Nanobody side chains at the surface of a Dickeya zeae immunity protein

The surface this nanobody covers is a patchwork of helices and loops, where aromatic and aliphatic side chains lie beside acidic ones. It belongs to our target, a contact-dependent growth inhibition system immunity protein from Dickeya zeae.

Target sequence: MTTFRQLVGNFYKSKEAEQNSSLDMWFESVLDVPIDSLALKDLCRAIRQKVYVNQLIPRALSVLTEDPLAGEYYDGELVAALSTLDNDDLASSKEAFIKIKNIIDSIDVTELNEKMRIDITKIKLMIP

Starting nanobody: EVQLVESGGGLVQAGGSLRLSCVASGITSLSFIMAWYRQPPGNERDWVATIIGSRTYYADSVKGRFTVSRDNAKNTLYLQMNSLEPEDTATYYCWDHSRKIWGQGTLVTVSS

This is the structural model for those sequences.
Amino acid sequence: MTTFRQLVGNFYKSKEAEQNSSLDMWFESVLDVPIDSLALKDLCRAIRQKVYVNQLIPRALSVLTEDPLAGEYYDGELVAALSTLDNDDLASSKEAFIKIKNIIDSIDVTELNEKMRIDITKIKLMIP
Amino acid sequence: EVQLVESGGGLVQAGGSLRLSCVASGITSLSFIMAWYRQPPGNERDWVATIIGSRTYYADSVKGRFTVSRDNAKNTLYLQMNSLEPEDTATYYCWDHSRKIWGQGTLVTVSS
Repeated sequence: MTTFRQLVGNFYKSKEAEQNSSLDMWFESVLDVPIDSLALKDLCRAIRQKVYVNQLIPRALSVLTEDPLAGEYYDGELVAALSTLDNDDLASSKEAFIKIKNIIDSIDVTELNEKMRIDITKIKLMIP
Repeated sequence: EVQLVESGGGLVQAGGSLRLSCVASGITSLSFIMAWYRQPPGNERDWVATIIGSRTYYADSVKGRFTVSRDNAKNTLYLQMNSLEPEDTATYYCWDHSRKIWGQGTLVTVSS
């Protein structure tokens, strides 16, 4: 199972520096969690922070396949997180991201609130 | 396209200091995980330092002498090198760990 510790490599040692931020504490808390087992809130946060996005996209596709409006704190949270990405973040996950776009296209736009419509539009304009 | 460009290299006497910069363009932000590597003449690239968020990690050979930092507003990664030794002579590269992109390199020569 792939974890962020495996992706960052062998230089990551026992904590020597002071914990300075909630972001640093968060990353430590998910460091050894298999990406396939991340809580939805942590998957969304990792995407927003651009932490190994190409490895996160297959998990995001799997989640959206079950529920296109998936979220831990609100409906559409995962879509909102994906809308923050740049095309260059997706360089080796283009085919999986195209499948995500197809899932999002199947949602009836009349059922979307304005924020979700904005997020979806951002995703549709991405050309990985 | 994303480009990483290092600068600040040059010739310096042993015991001296240099500050390297790595400027990123074509992206909205530096990746969460950025690193410095160096390639001594005739050798393989060696890891020097990594920054993950605000946390920093160093190879034993540079610990206490080198400091990695970042300025996200300027999309710039820095390497402050103090107490330089002739063994620090190398081409220094910045590395975007998440996007797997190398910079073009900047040469540091430390004379005895």

Numbering runs sequentially along each chain, with no antibody scheme. The target offers V8, F11, Y12, L23, F27, V51 and Y52 for nonpolar contact, with the acids D24 and E28 on one stretch and D86, D88 and D89 on another. The binder meets them mainly through its loops CDR1, CDR2 and CDR3. All structures and outcomes here are computed, not measured. Each trial changes the current lead, the best binder so far, and is compared with it.

1. What verdict would you give S54N/S98H for binding the target? Unfavourable; predicted binding goes down. In the starting binder, S54 in CDR2 hydrogen bonds to target D24 through both backbone and side chain, while S98 in CDR3 rests against target Y52. Both replacements are larger, but the variant cannot be placed reliably on the target, and neither change can be singled out.

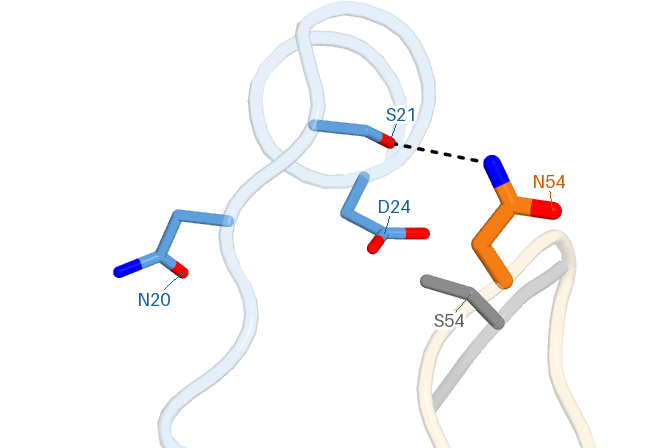
S54N beside target N20, S21 and D24, with the old side chain gray, the new one orange and target residues blue. Throughout, dashed lines are the polar contacts of just the one model drawn; the text goes by what most predictions agree on, which may be fewer bonds.

2. How is the thermodynamic favourability of binding affected by R55I? It is predicted to go down. Binder R55, in CDR2, lies against target D24 and forms a salt bridge with target E28. The variant's position is uncertain, but isoleucine has neither arginine's reach nor its charge, so losing that pairing is a likely cost.

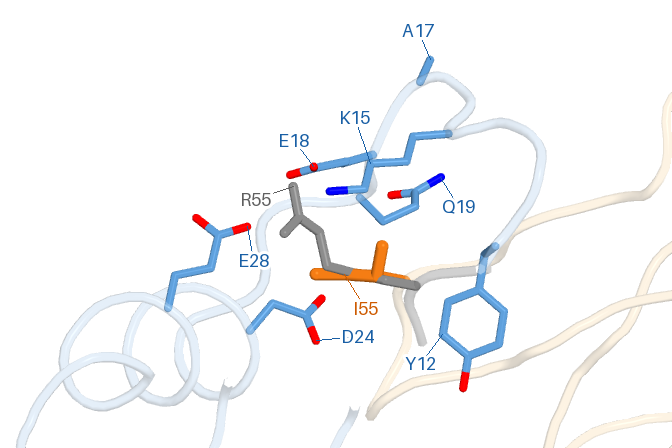
R55I among target residues including Y12, Q19, D24 and E28.

3. Does Y57G make a better binder, a worse binder, or an equivalent one? A worse binder, by prediction. The ring of binder Y57, in CDR2, leans on target Y12. Glycine removes the ring and loosens the backbone. Either could matter, and there is no dependable model of the new complex to decide between them.

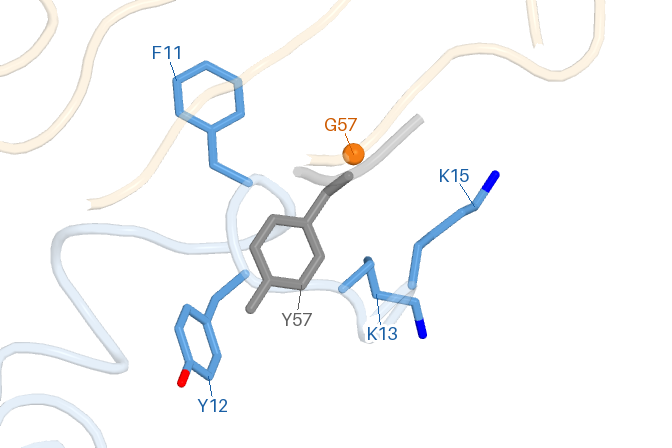
Y57G beside target F11, Y12, K13 and K15.

4. What is your verdict on I33T/R55L/S98N? Unfavourable; computed binding falls, and the starting design remains the current lead. Binder I33 in CDR1 and S98 both touch target Y52, while binder R55 pairs with target E28. The new contacts are unresolved. Losing the arginine's charge plausibly contributes, as in trial 2, though the other changes may add to the cost.

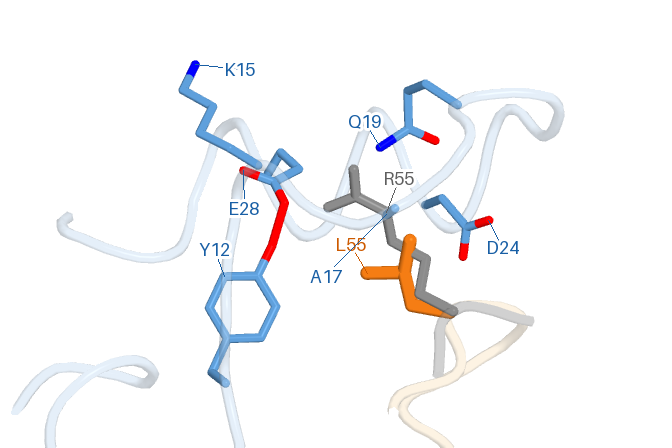
R55L with target Y12, Q19, D24 and E28 nearby.

5. What happens to the favourability of binding with T28S/S54Y/Y57F? It goes up in the prediction, and all three changes pass into the current lead. In CDR1, binder S28 keeps threonine's hydrogen bond to target D86 and adds one through its backbone. Binder Y54 gives up the side-chain bond to target D24, retains the backbone bond and lays its ring against target L23. Binder F57 reaches target F11 as well as Y12, and binder R99 gains a salt bridge to target D86. Broader nonpolar contact may help, but the credit belongs to the set.

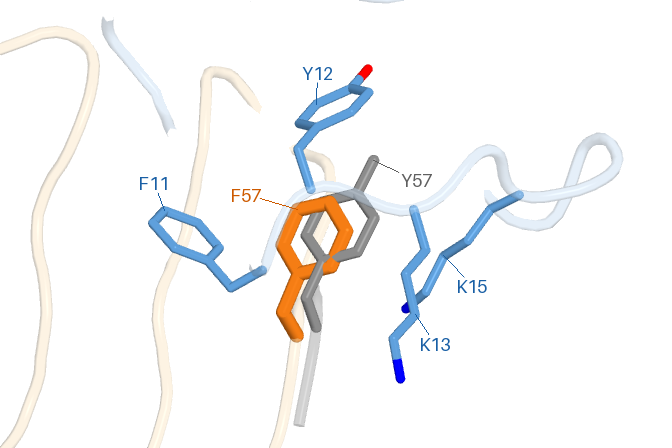
Y57F next to target F11, Y12, K13 and K15.

6. How would you evaluate Y54V/R99N: better, worse, or equivalent? A much worse binder is predicted. Valine replaces the binder ring that covers target L23, and in CDR3 neutral asparagine replaces the arginine that bridges to target D86 and D89. Either loss could hurt, but no trustworthy bound arrangement emerges to show what remains.

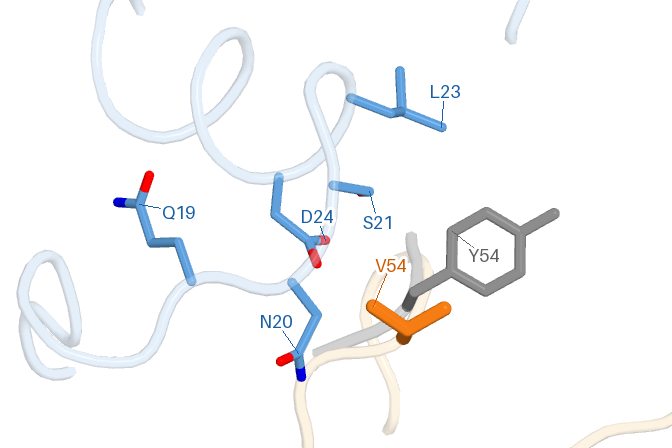
Y54V near target S21, L23 and D24.

7. What verdict does S28D deserve? Strongly unfavourable; expected binding drops sharply. Binder S28 hydrogen bonds to target D86 through its hydroxyl and its backbone. A charged aspartate side chain cannot donate such a bond and would face another negative charge. Repulsion is a reasonable inference, although the variant's placement is uncertain.

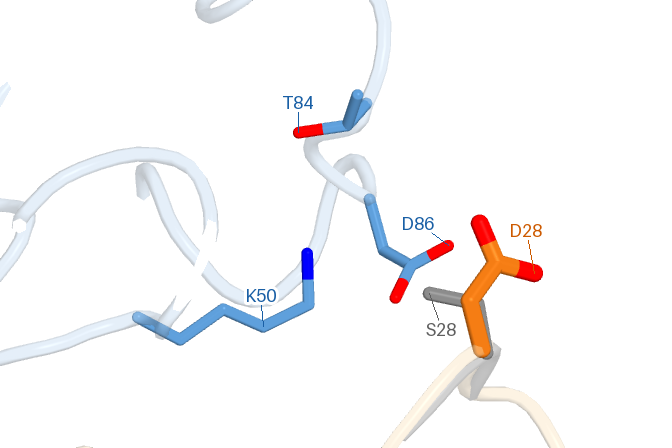
S28D laid onto the earlier design's pose, with target K50, T84 and D86.

8. How does the favourability of binding respond to G26P/S28D/G53D? It is computed to fall steeply. Binder G26 in CDR1 has no lasting target contact, and G53 in CDR2 only grazes target L23 and D24. The variant finds no reliable fit. S28D is damaging enough alone, so we cannot tell what a rigid proline, or another acid near target D24, adds.

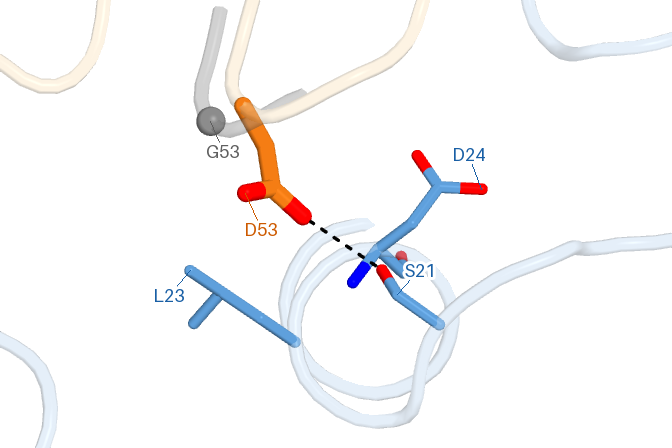
G53D beside target S21, L23 and D24.

9. Is the binder better, worse, or equivalent with T56Q/S98I? Worse, as modelled. Binder position 56, in CDR2, makes no consistent contact before or after. Binder I98 settles against target Y52, where serine only skims K50 and Y52, but neighbouring binder H97 loses its hydrogen bond and packing with that tyrosine. This loss may outweigh the gains, which include a hydrogen bond from binder S28 to target K50 and contact between binder R55 and target E18.

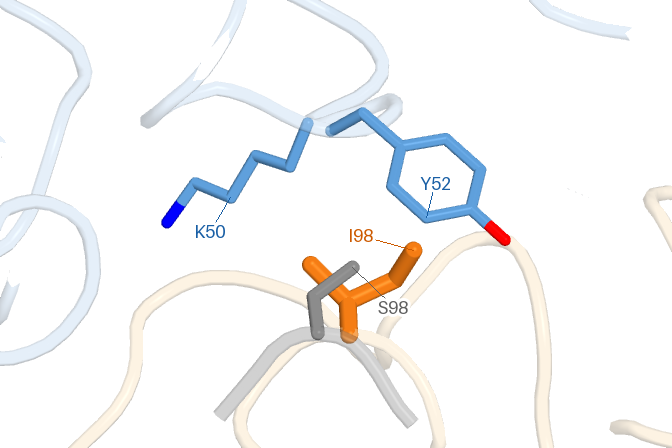
S98I with target K50 and Y52.

10. What verdict would you give I33L/S98Q? Favourable; predicted binding goes up, and both changes join the current lead. Binder L33 meets target V8 and F11, whereas isoleucine meets Y52. Binder Q98 lies along target Y52 and hydrogen bonds to the backbone of target K50, a job that suits a long side chain ending in an amide. Elsewhere, binder S28 gains a bond to target K50, binder R55 shifts its packing from target D24 to Y12, and binder R99 loses its bridge to target D86. The two new side chains may share this surface more effectively, but neither is tested alone.

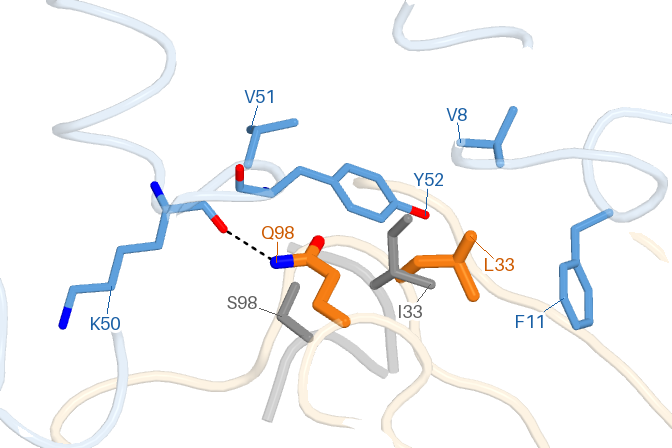
I33L/S98Q among target V8, F11, K50, V51 and Y52.

11. How is thermodynamic favourability affected by I52W/R55L? It goes far down in the calculation. Binder I52, in CDR2, nestles among target V8, F11, Y12 and F27, where tryptophan may be too bulky. Leucine, meanwhile, cannot reproduce binder R55's hydrogen bonds to target Y12 and Q19 or its salt bridge to E28. With the changes made together and the geometry unsettled, crowding remains a guess.

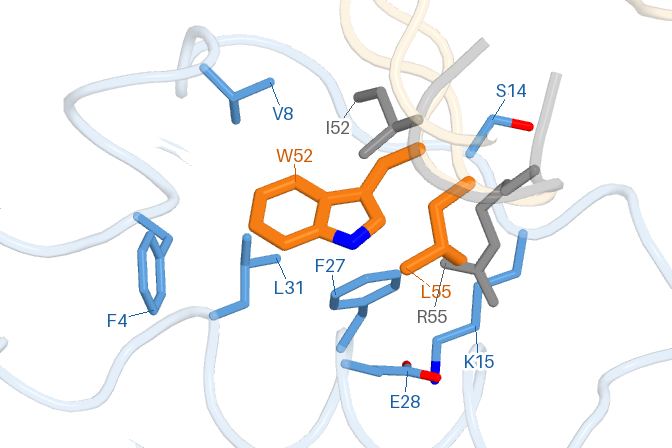
I52W/R55L amid target residues including V8, F27 and E28.

12. How does H97F rate: better binder, worse binder, or equivalent? Far worse in predicted binding. Binder H97, in CDR3, touches target F11 and Y52. Phenylalanine keeps only F11, and binder I52 loses touch with target V8. The smaller, polar histidine ring seems to suit this spot better, although these modest contact losses do not fully explain so large a drop.

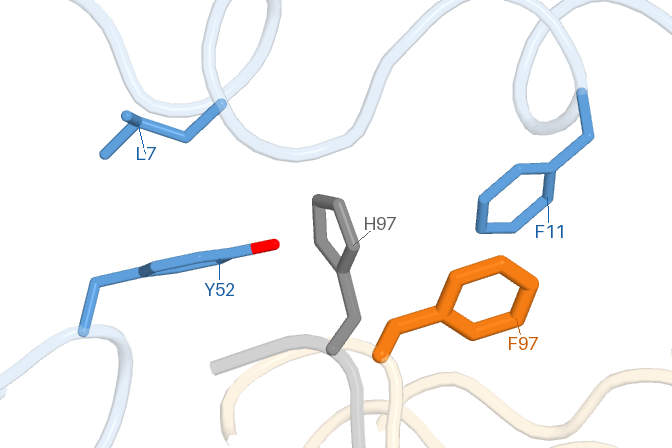
H97F beside target L7, F11 and Y52.

13. How would you judge S28D/Q98M/R99W? Very unfavourable; modelled binding falls a long way. In the current lead, S28 bonds to target K50 and D86, Q98 to the target's K50 backbone, and R99 pairs with target D89. The changes remove a hydroxyl, an amide and a positive charge, and no convincing complex results. Because S28D is present, we learn little about the other two.

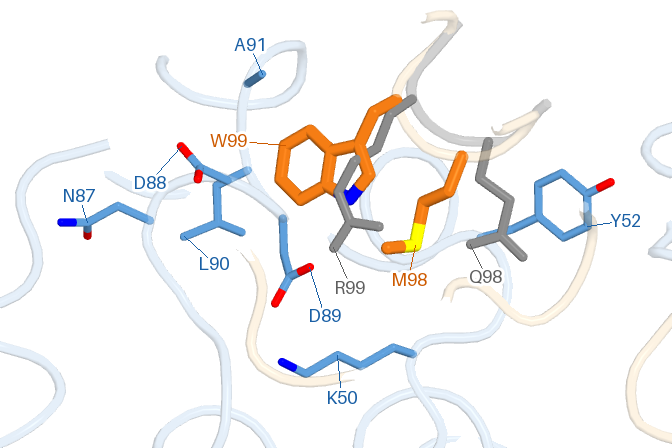
Q98M/R99W laid onto the earlier design's pose, near target K50, Y52, D88 and D89.

14. What does R55I do to the favourability of binding in the current lead? It lowers it greatly, by prediction. Binder R55 now hydrogen bonds to target Y12 and Q19 as well as pairing with E28, and an isoleucine side chain can do none of this. The variant's own contacts are uncertain, but that richer network may explain why the penalty exceeds the one in trial 2.

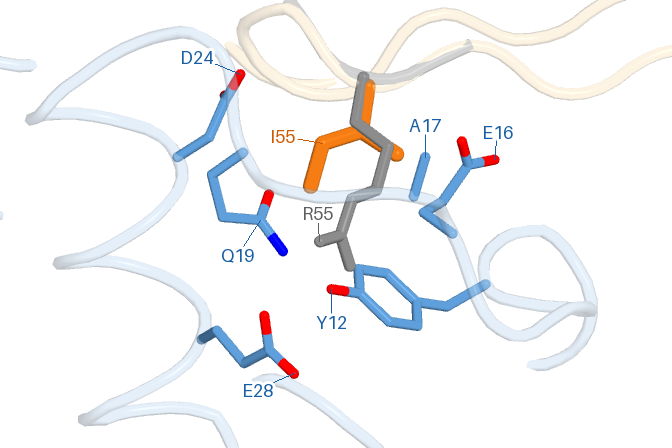
R55I laid onto the earlier design's pose, with target Y12, E16, Q19, D24 and E28.

15. Does G26M/I27Y/F57Y leave the binder better, worse, or equivalent? Worse, in the computation. In CDR1, M26 finds no stable partner where glycine brushes target D88, and Y27 trades isoleucine's contact with D88 for a glancing one with target D86. Binder Y57 leaves target F11 and Y12 for K13, bonding to its backbone. Binder S28 also loses hydrogen bonds to target K50 and D86. New bonds from binder S29 and R55, to target K50 and N20 respectively, apparently do not compensate.

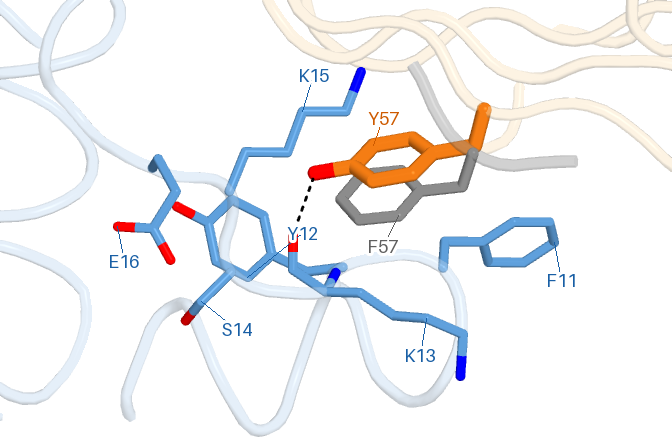
F57Y alongside target F11, Y12, K13 and their neighbours.

16. What is the verdict on Y54N? Neutral; predicted binding is about flat, and the current lead keeps Y54. Asparagine exchanges the ring's contact with target L23 for a hydrogen bond to target S21, while the backbone bond to target D24 survives. The new bond may offset the packing lost here and at binder I52, R55 and H97. This position evidently has both a polar and an aromatic option.

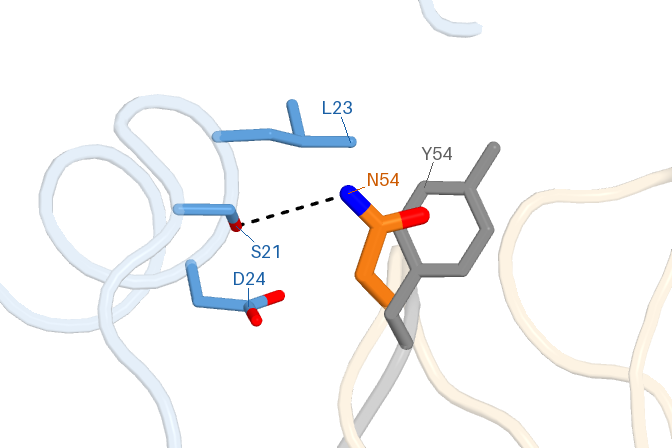
Y54N next to target S21, L23 and D24.

17. How does F32Y/F57K affect the favourability of binding? It is expected to go down sharply. In CDR1, binder F32 touches target L23, F27 and V51; tyrosine leaves L23, adds target W26 and Q49, and hydrogen bonds to D24. Binder K57, however, scarcely reaches target Y12 and S14, where phenylalanine covers F11 and Y12, and binder R55 loses its hold on Y12. Losing the ring at 57 would fit trial 3, though F32Y may carry a cost despite its added contacts.

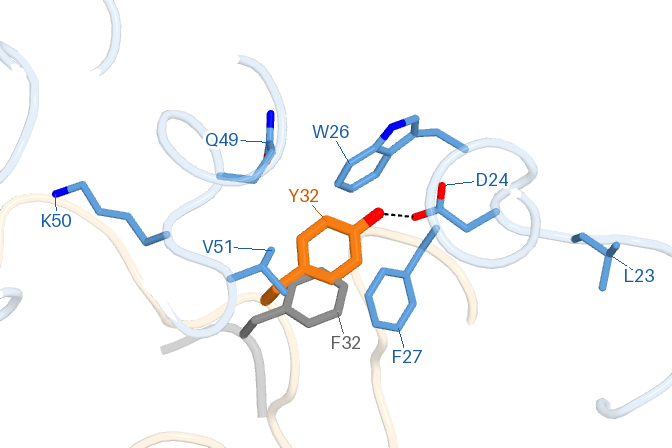
F32Y among target L23, D24, W26, F27, Q49 and V51.

18. Is G53L a better binder, a worse binder, or equivalent? A far better binder by prediction, and it becomes the current lead. Binder G53 makes only faint contact with target D24, whereas leucine reaches the hydrophobic side chains of target L23 and F27. Binder F32 yields those residues and picks up target Y52, binder R55 gains a backbone hydrogen bond to target D24, and binder L33 lets go of target V8. Leucine probably buries nonpolar surface that glycine leaves poorly covered.

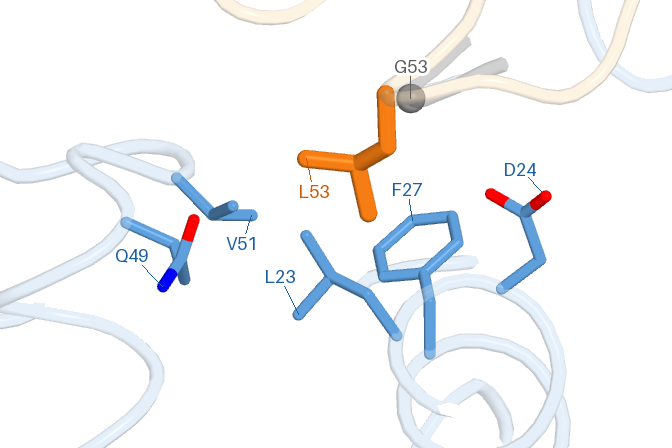
G53L with target L23, D24, F27, Q49 and V51.

19. What verdict would you give L53Q? Strongly unfavourable; computed binding goes far down, so leucine stays. Glutamine still touches target L23 but not F27. Binder F32 returns from target Y52 to F27, binder Y54 loses target L23, and binder R55 loses its backbone bond to target D24. Since glutamine is similar in size, leucine's nonpolar character and shape appear to matter more than bulk alone.

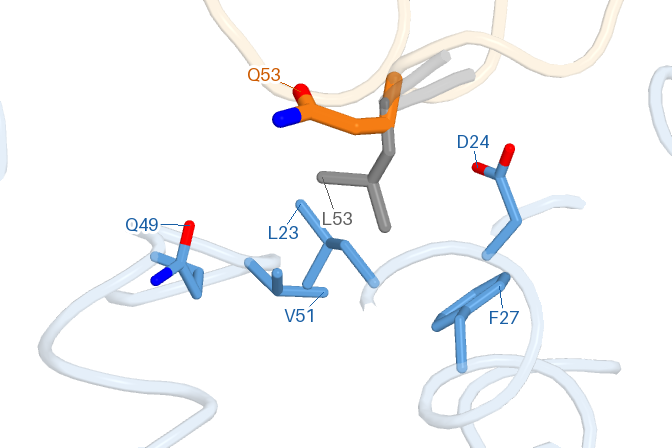
L53Q with target L23, D24, F27, Q49 and V51.

The best design overall is that of trial 18. It carries T28S/I33L/G53L/S54Y/Y57F/S98Q, has a confidently modelled interface, and is predicted to bind far better than the start.

Final nanobody: EVQLVESGGGLVQAGGSLRLSCVASGISSLSFLMAWYRQPPGNERDWVATIILYRTFYADSVKGRFTVSRDNAKNTLYLQMNSLEPEDTATYYCWDHQRKIWGQGTLVTVSS

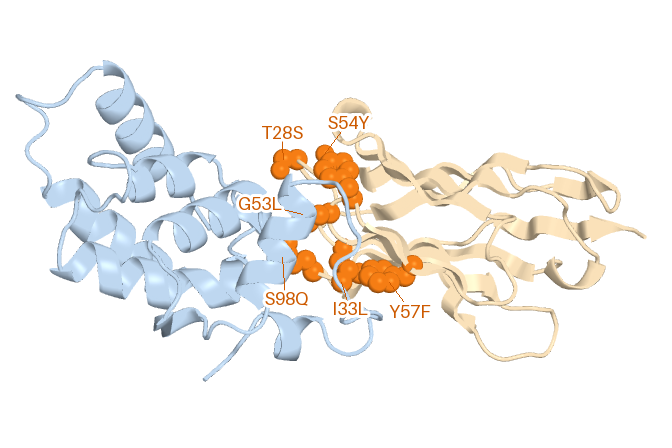
The whole final complex, with the target pale blue, the binder pale orange and side chains that differ from the start as orange spheres.

So what does this target want from a binder? The predictions favour nonpolar cover for its hydrophobic residues, much of it from CDR2. Single changes support leucine at binder position 53, against target L23 and F27, and an aromatic ring at 57, beside target Y12. Binder I52 meets target F11, Y12 and F27, with binder L33 on F11 and binder F32 on target V51 and Y52. At binder position 97, histidine is much preferred to phenylalanine, so added hydrophobicity does not help everywhere.

Around that core, the predictions favour partners for the target's acids: arginine at binder position 55 for target E28, and a small hydroxyl side chain at binder position 28 for target D86. Binder Q98 bonds to the target backbone at K50 and Y52, and binder R99 pairs with target D88 and D89, though both positions are tested only in combinations. Binder position 54 accepts tyrosine or asparagine, each keeping the backbone bond to target D24. The clearest things to avoid in the binder, on these predictions, are an acid at 28, glutamine at 53, an aliphatic replacement for R55, loss of the ring at 57 and phenylalanine at 97.